Interviewer: The target is a response regulatory domain-containing protein from a Latescibacteria bacterium: MLLVEDEDPLREILREFFENRGYEVVAVGSGEEALEVISNKKFQIGLFDLKLPGMDGIELARRAQENDPDMLMLIMTGYPSEESVKKAAESGVYDYIVKPFRLEELEKIIEQVTKEWRMSRENRRLRKKLADLEGEIW

The starting design is an 80-residue minibinder: SSRERRRRRSLRRRLRIALRIAAELKERVEDDEEREELRELQEIAEELLEEVDNGEDLEDDDEIIDEIYNYLFIFLFRQA

Co-folded model of the target and the binder:
């Protein structure tokens, strides 16, 4: 799990909550740090605050998806707008989550995204196996 | 047991983080009621930390710590 949140106390609360639940969390404070980390490690799930210094969470999600199309990304925001909702939808993020919410609600969403990631990976694996078998027949 | 010692270390870490964040927030807030709420939260966390240090029964401590974390999480969004 890649967590991107520029507010140190928020980042620390989120990291501790999910680590206590058995997630491996890499937590950084900027989109630039996040891009450096994803160049060296693969992640299943990204959890990005919309408001970040420099690059915002929507632009980060777009670039992360270019690096790993299989990564599923969530955007968090306290200030939704029609424009930001539209931009998030156009960026291909899995979900756009509006603050405030309880940590258990966020955990439930993360569990669902994790399940979706596993199912999507399995479907691609099975399609590859079928394509390989069809090539062998022919 | 080594498992029980690891659990106590985890509980202490989580409580110390909550105490530090609450203290930082008390310095930022302008509302006296919010400041008092943070002080009360610190008292709860300090009492739990004392129980952990005394080796007392910890069955519900995870749930109480989660409630403390939820309070701080939501509080930080109200300040944003």
């Amino acid at each position: 799990m890649l967590l991107v949140e520029d507010e140190d106390p928020l980042r620390e609360i989120l990291r501790e909550f999910f680590e206590n639940r058995g997630y491996e969390v890499v937590a950084v404070g900027s989109g630039e740090e996040a891009l450096e980390v994803i160049s060296n490690k693969k992640f299943q799930i990204g959890l990005f605050d919309l408001k970040l210094p420099g690059m915002d969470g929507i632009e980060l999600a777009r670039r992360a998806q270019e690096n790993d199309p299989d990564m599923l990304m969530l955007i968090m925001t306290g200030y939704p707008s029609e424009e930001s909702v539209k931009k998030a939808a156009e960026s291909g993020v899995y979900d756009y989550i509006v603050k405030p919410f309880r940590l258990e609600e966020l955990e439930k969403i993360i569990e669902q995204v994790t399940k979706e990631w596993r199912m999507s990976r399995e479907n691609r694996r099975l399609r590859k196996k079928l394509a390989d078998l069809e090539g062998e027949i022919w | 047991s080594s498992r029980e010692r690891r659990r106590r270390r985890s509980l202490r870490r989580r409580l110390r983080i909550a105490l530090r964040i609450a203290a930082e927030l008390k310095e930022r807030v302008e509302d006296d009621e919010e400041r008092e709420e943070l002080r009360e939260l610190q008292e709860i966390a300090e009492e739990l930390l004392e129980e952990v240090d005394n080796g007392e029964d910890l069955e519900d401590d995870d749930e109480i710590i989660d409630e403390i974390y939820n309070y701080l999480f939501i509080f930080l969004f109200r300040q944003a």

Where do they meet?

Designer: The binder's first and third helices cover a hydrophobic patch that includes the target's Pro9, Leu10, Ile13, Phe101 and Leu103. Around it, they form salt bridges with the target's Glu7, Glu12, Glu16, Arg21 and Arg102. Nothing here is measured in a lab; structures and outcomes alike are computed predictions.

Interviewer: Binder Glu67, in helix 3, pairs with the target's Arg102 and lies near its Glu104. Does Glu67Pro improve, impair or maintain binding?

Designer: It likely impairs it severely, and no reliable bound arrangement emerges. Proline gives up the salt bridge and probably distorts the helix.

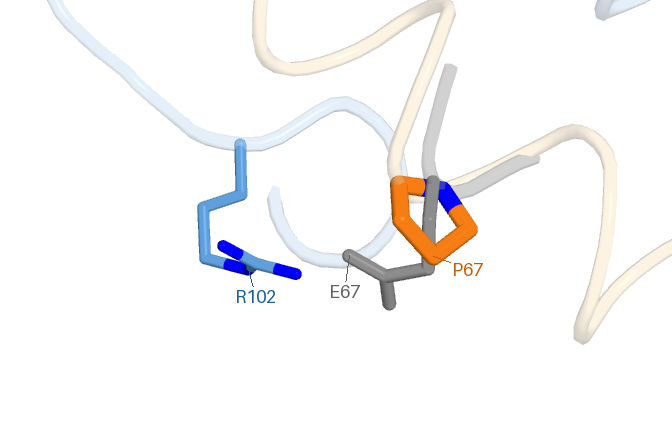
Glu67Pro beside target Arg102, with the old side chain gray, the new one orange and target residues blue. Throughout, dashed lines are the polar contacts of just the one model drawn; the text goes by what most predictions agree on, which may be fewer bonds.

Interviewer: Binder Phe77 rests against the target's Lys99. What does Phe77His do to the interaction?

Designer: It loosens it, by prediction. Histidine still meets Lys99, but its smaller, more polar ring may suit this edge of the patch less well.

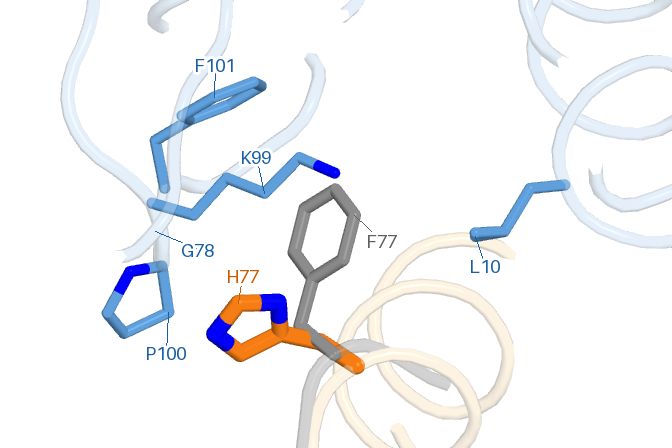
Phe77His with target Leu10, Lys99, Pro100 and Phe101.

Interviewer: Binder Asn70 lies against the target's Arg102 and Leu103, hydrogen bonding to the Leu103 backbone and to Glu104. Is Asn70Val good or bad news?

Designer: Very bad news for predicted binding, with no dependable placement on the target. Valine's side chain cannot make those hydrogen bonds, which probably anchor helix 3.

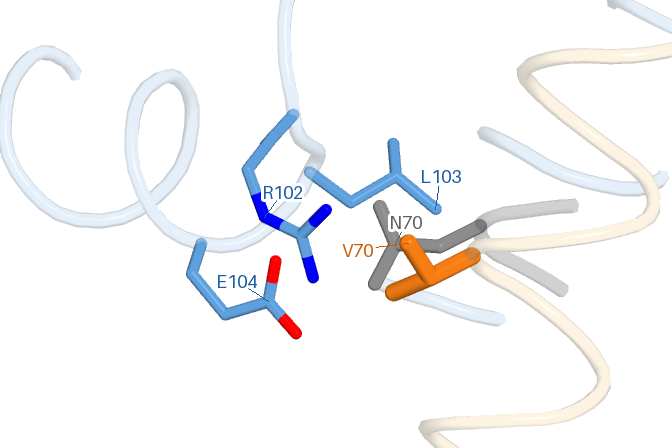
Asn70Val with target Arg102, Leu103 and Glu104.

Interviewer: Ala80, the binder's last residue, has no lasting target contact. Does Ala80Gln disrupt or promote association?

Designer: It is predicted to promote it, and this variant becomes the running best. Glutamine makes no lasting contact here either, so the contacts don't explain the gain.

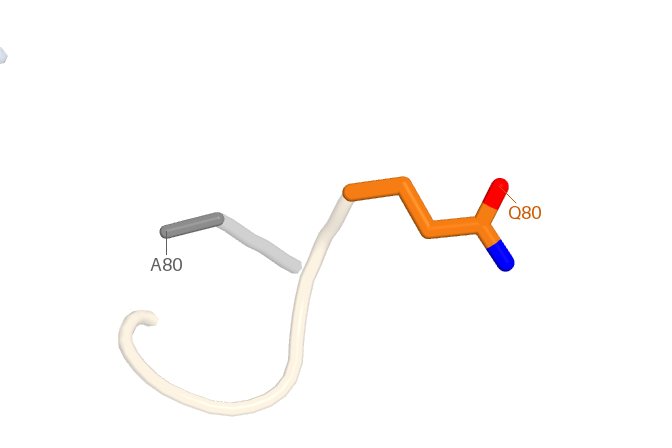
Ala80Gln, with the old binder laid onto the new pose and no target residue close enough to draw.

Interviewer: Binder Ile17, in helix 1, leans on the target's Glu12 and Glu16. What would you expect from Ile17Phe?

Designer: Expect much weaker binding than the running best. The complex has no trustworthy arrangement, perhaps because the larger ring lacks room among its present neighbors.

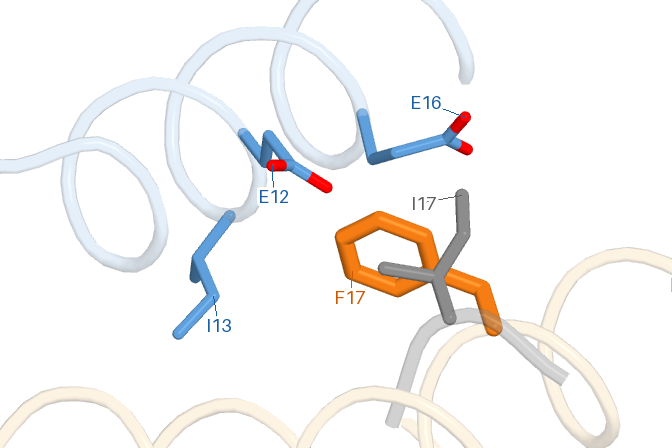
Ile17Phe with target Glu12, Ile13 and Glu16.

Interviewer: Back to binder Asn70 and its hydrogen bonds to the target's Leu103 and Glu104. Would Asn70Gln make the complex more or less stable?

Designer: Far less stable in the prediction, which finds no convincing way to dock it. Glutamine keeps the amide but adds a carbon. Together with valine, that suggests the position needs both asparagine's polar group and its short reach.

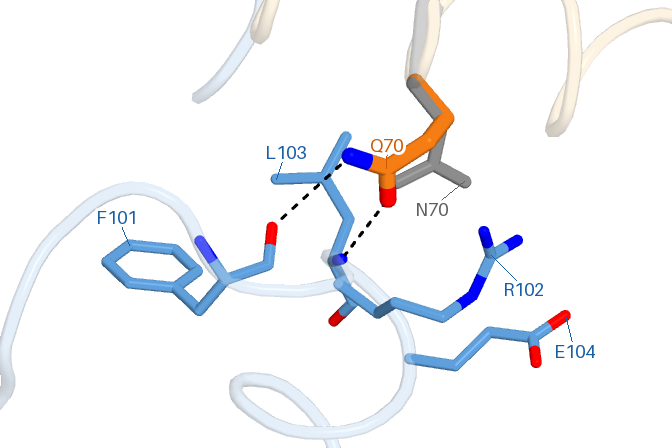
Asn70Gln with target Phe101, Arg102, Leu103 and Glu104.

Interviewer: Binder Tyr69 sits against the target's Ile13 and Glu16. How would you estimate the effect of Tyr69Leu?

Designer: It likely impairs binding. Leucine only grazes the target's Ile13 and Leu103, and in this setting nothing seems to replace the ring's packing.

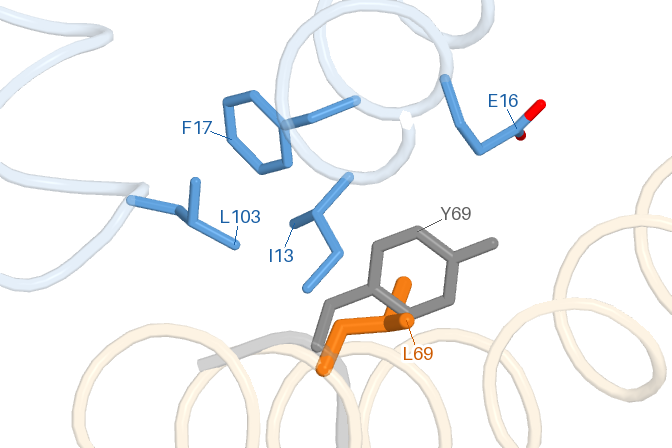
Tyr69Leu with target Ile13, Glu16, Phe17 and Leu103.

Interviewer: What does Ser1Gly/Ser2Pro/Tyr69Leu do? Neither serine holds a target contact, while the tyrosine covers the target's Ile13 and Glu16.

Designer: It loosens the modelled interaction. Leu69 again makes only glancing contact, the new first two residues make none that lasts, and binder Arg14 stops packing against the target's Asn20. Tyr69Leu alone also lost ground, so it may account for this.

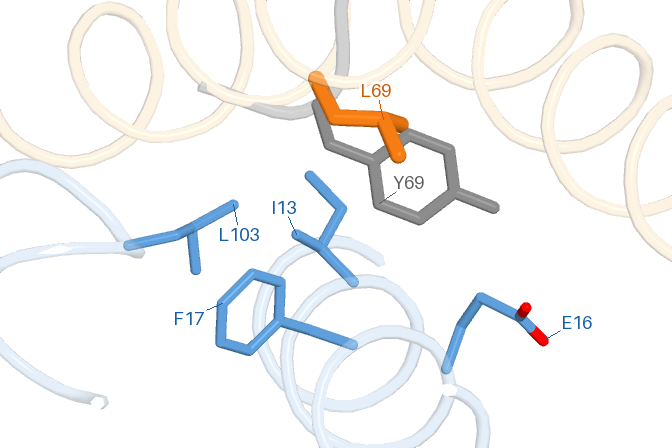
Tyr69Leu with target Ile13, Glu16, Phe17 and Leu103.

Interviewer: Binder Ser10 just brushes the target's Asn20. What's the news on Ser10Ile?

Designer: Bad news: predicted binding suffers. Isoleucine makes the same faint contact, so the cause is unclear. A greasy side chain may have little to gain at this polar rim.

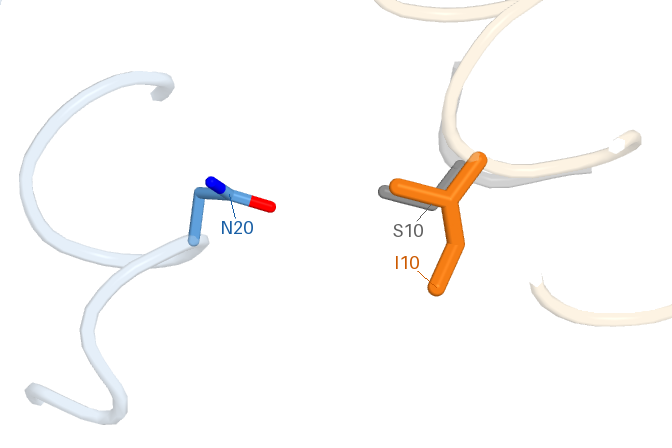
Ser10Ile beside target Asn20.

Interviewer: Binder Glu43, in helix 2, has no regular contact with the target. Does Glu43Ala affect association?

Designer: Predicted association is essentially unaffected, and the running best stands. Alanine is also clear of the target, which probably explains it.

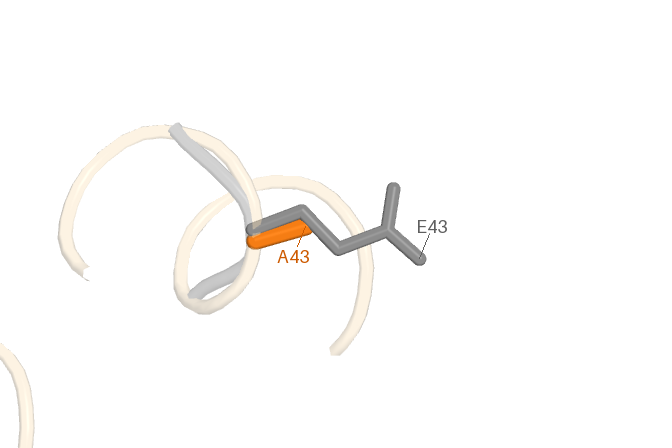
Glu43Ala, with no target residue close enough to draw.

Interviewer: Binder Ile74 lightly touches the target's Phe101. What would you expect from Ile74Gln?

Designer: Expect weaker binding. That is despite a new hydrogen bond from glutamine to the Phe101 backbone and new packing of binder Leu72 on the target's Ile13. Perhaps the bond doesn't repay the cost of taking an amide out of water.

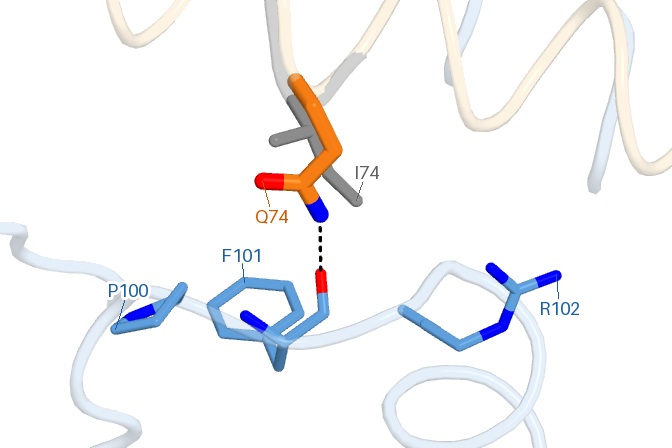
Ile74Gln with target Pro100, Phe101 and Arg102.

Interviewer: Binder Phe73 nestles among the target's Leu10, Ile13, Leu14, Phe101 and Leu103. With Phe73Leu, is the complex more or less stable?

Designer: More stable, as modelled, so the substitution joins Gln80 in the running best. Leucine itself touches less, packing on the target's Ile13 and Leu103. But binder Asp66 now reaches the target's Phe17 and moves away from its like-charged Glu104, while binder Tyr69 gains the target's Leu103. A smaller side chain may let helix 3 settle better.

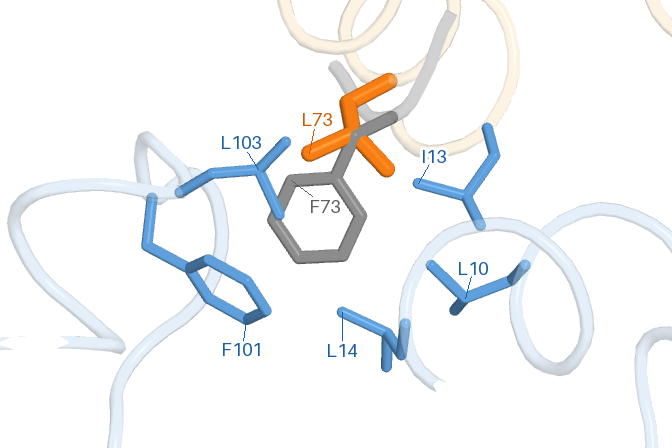
Phe73Leu with target Leu10, Ile13, Leu14, Phe101 and Leu103.

Interviewer: What is your estimate for Ile17Phe/Tyr69Leu/Leu72Met? Binder Ile17 contacts the target's Glu12 and Glu16, Tyr69 its Ile13, Glu16 and Leu103, and Leu72 its Ile13.

Designer: It likely improves binding, and all three are carried forward. Binder Phe17 spans the target's Glu12, Ile13 and Glu16, while Leu69 and Met72 touch the target only lightly. Binder Leu25 takes over from Ile21 on the target's Pro9, and binder Leu73 trades the target's Ile13 for its Leu10.

Ile17Phe and Tyr69Leu each lowered predicted binding alone. Removing the ring at 69 may make room for one at 17, over the same stretch of target. However, Met72 and the earlier Leu73 also differ from those variants, so no single substitution gets the credit.

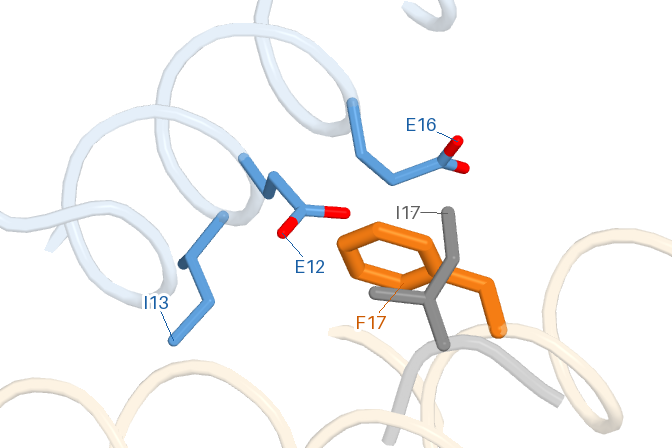
Ile17Phe with target Glu12, Ile13 and Glu16.

Interviewer: Binder Arg28 forms a salt bridge with the target's Glu7. What does Arg28Met do to the interaction?

Designer: Nothing notable; the predicted interaction holds, and the running best keeps arginine. Methionine skims the target's Pro9, and binder Gln80 picks up a hydrogen bond to Glu7, which may offset the lost bridge.

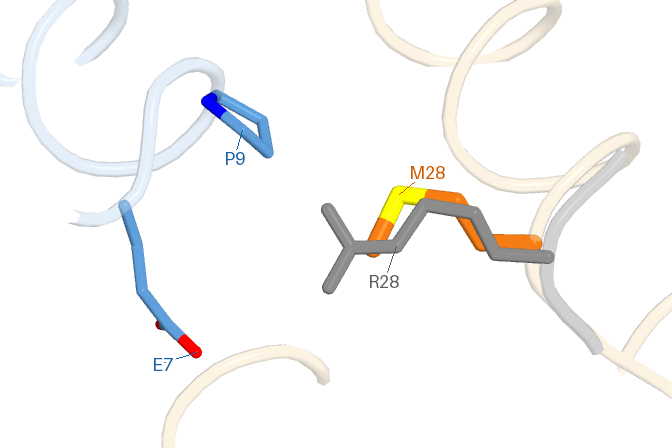
Arg28Met with target Glu7 and Pro9.

Interviewer: Is Arg16Lys/Leu25Ile/Glu56Arg good or bad news? Of these binder residues, only Leu25 keeps a target contact, on Pro9.

Designer: Neutral news for predicted binding, so none is adopted. Ile25 still covers Pro9, Lys16 and Arg56 stay off the target, and binder Met72 closes on the target's Ile13. The interface probably changes too little to matter.

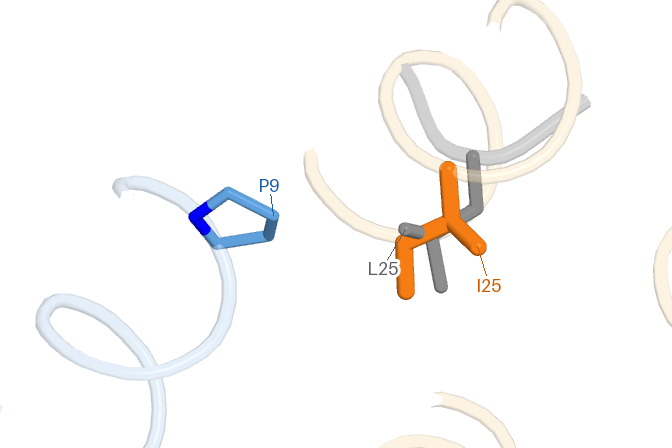
Leu25Ile beside target Pro9.

Interviewer: Binder Glu50, in helix 2, makes no steady target contact. Does Glu50Ala alter association?

Designer: Not appreciably in the prediction, and the glutamate stays. Alanine doesn't engage the target either, consistent with helix 2 serving mainly as a scaffold.

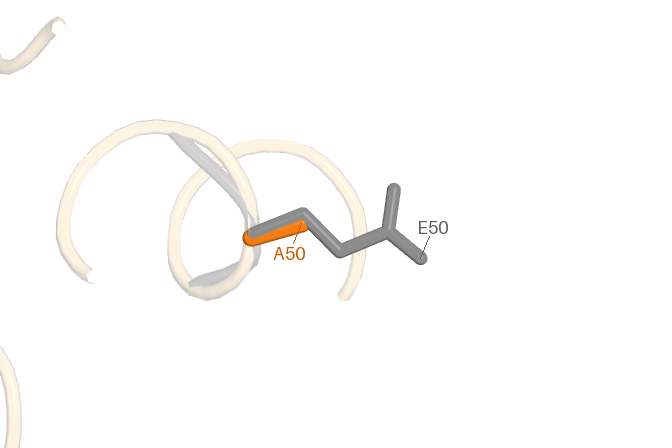
Glu50Ala, with no target residue close enough to draw.

Interviewer: Which design comes out best overall?

Designer: The one carrying Ile17Phe/Tyr69Leu/Leu72Met/Phe73Leu/Ala80Gln: SSRERRRRRSLRRRLRFALRIAAELKERVEDDEEREELRELQEIAEELLEEVDNGEDLEDDDEIIDEILNYMLIFLFRQQ

It is predicted to bind far better than the start, with a confidently modelled interface. In it, binder Gln80 hydrogen bonds to the target's Lys99.

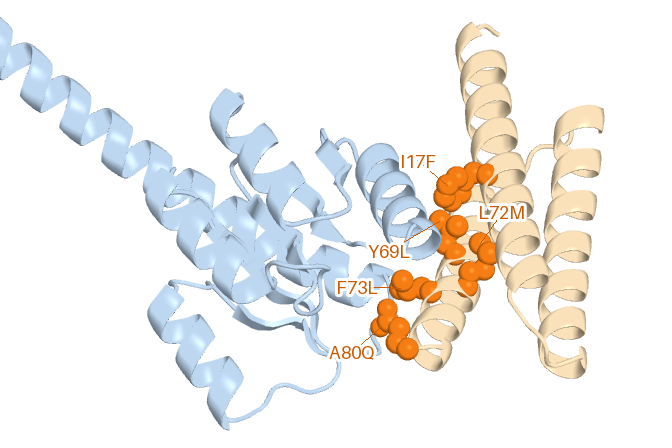
The final complex, with the target pale blue, the binder pale orange and side chains that differ from the start as orange spheres.

Interviewer: So what does this target want from a binder?

Designer: The predictions favor a hydrophobic center of well-matched sizes. Binder Leu73, Leu76 and Phe77 cover the patch around the target's Leu10, Phe101 and Leu103, with leucine preferred to phenylalanine at 73. Binder Phe17 and Ile21 cover the target's Ile13, and leucine or isoleucine at 25 meets its Pro9. The ring at 17 is favored only in the company of Leu69, Met72 and Leu73.

At the rim, they favor binder Asn70 for its hydrogen bonds to the target's Leu103 backbone and Glu104, and glutamine at 80. Binder Arg13, Arg14 and Arg20 pair with the target's Glu16 and Glu12, and binder Asp66 and Glu67 with its Arg21 and Arg102, though those charges are not individually shown to be necessary. The bridge from binder Arg28 appears replaceable.

They disfavor proline at binder position 67, valine or glutamine at 70, the more polar glutamine at 74 and histidine at 77, isoleucine at 10, and changing 17 or 69 without regard to their neighbors.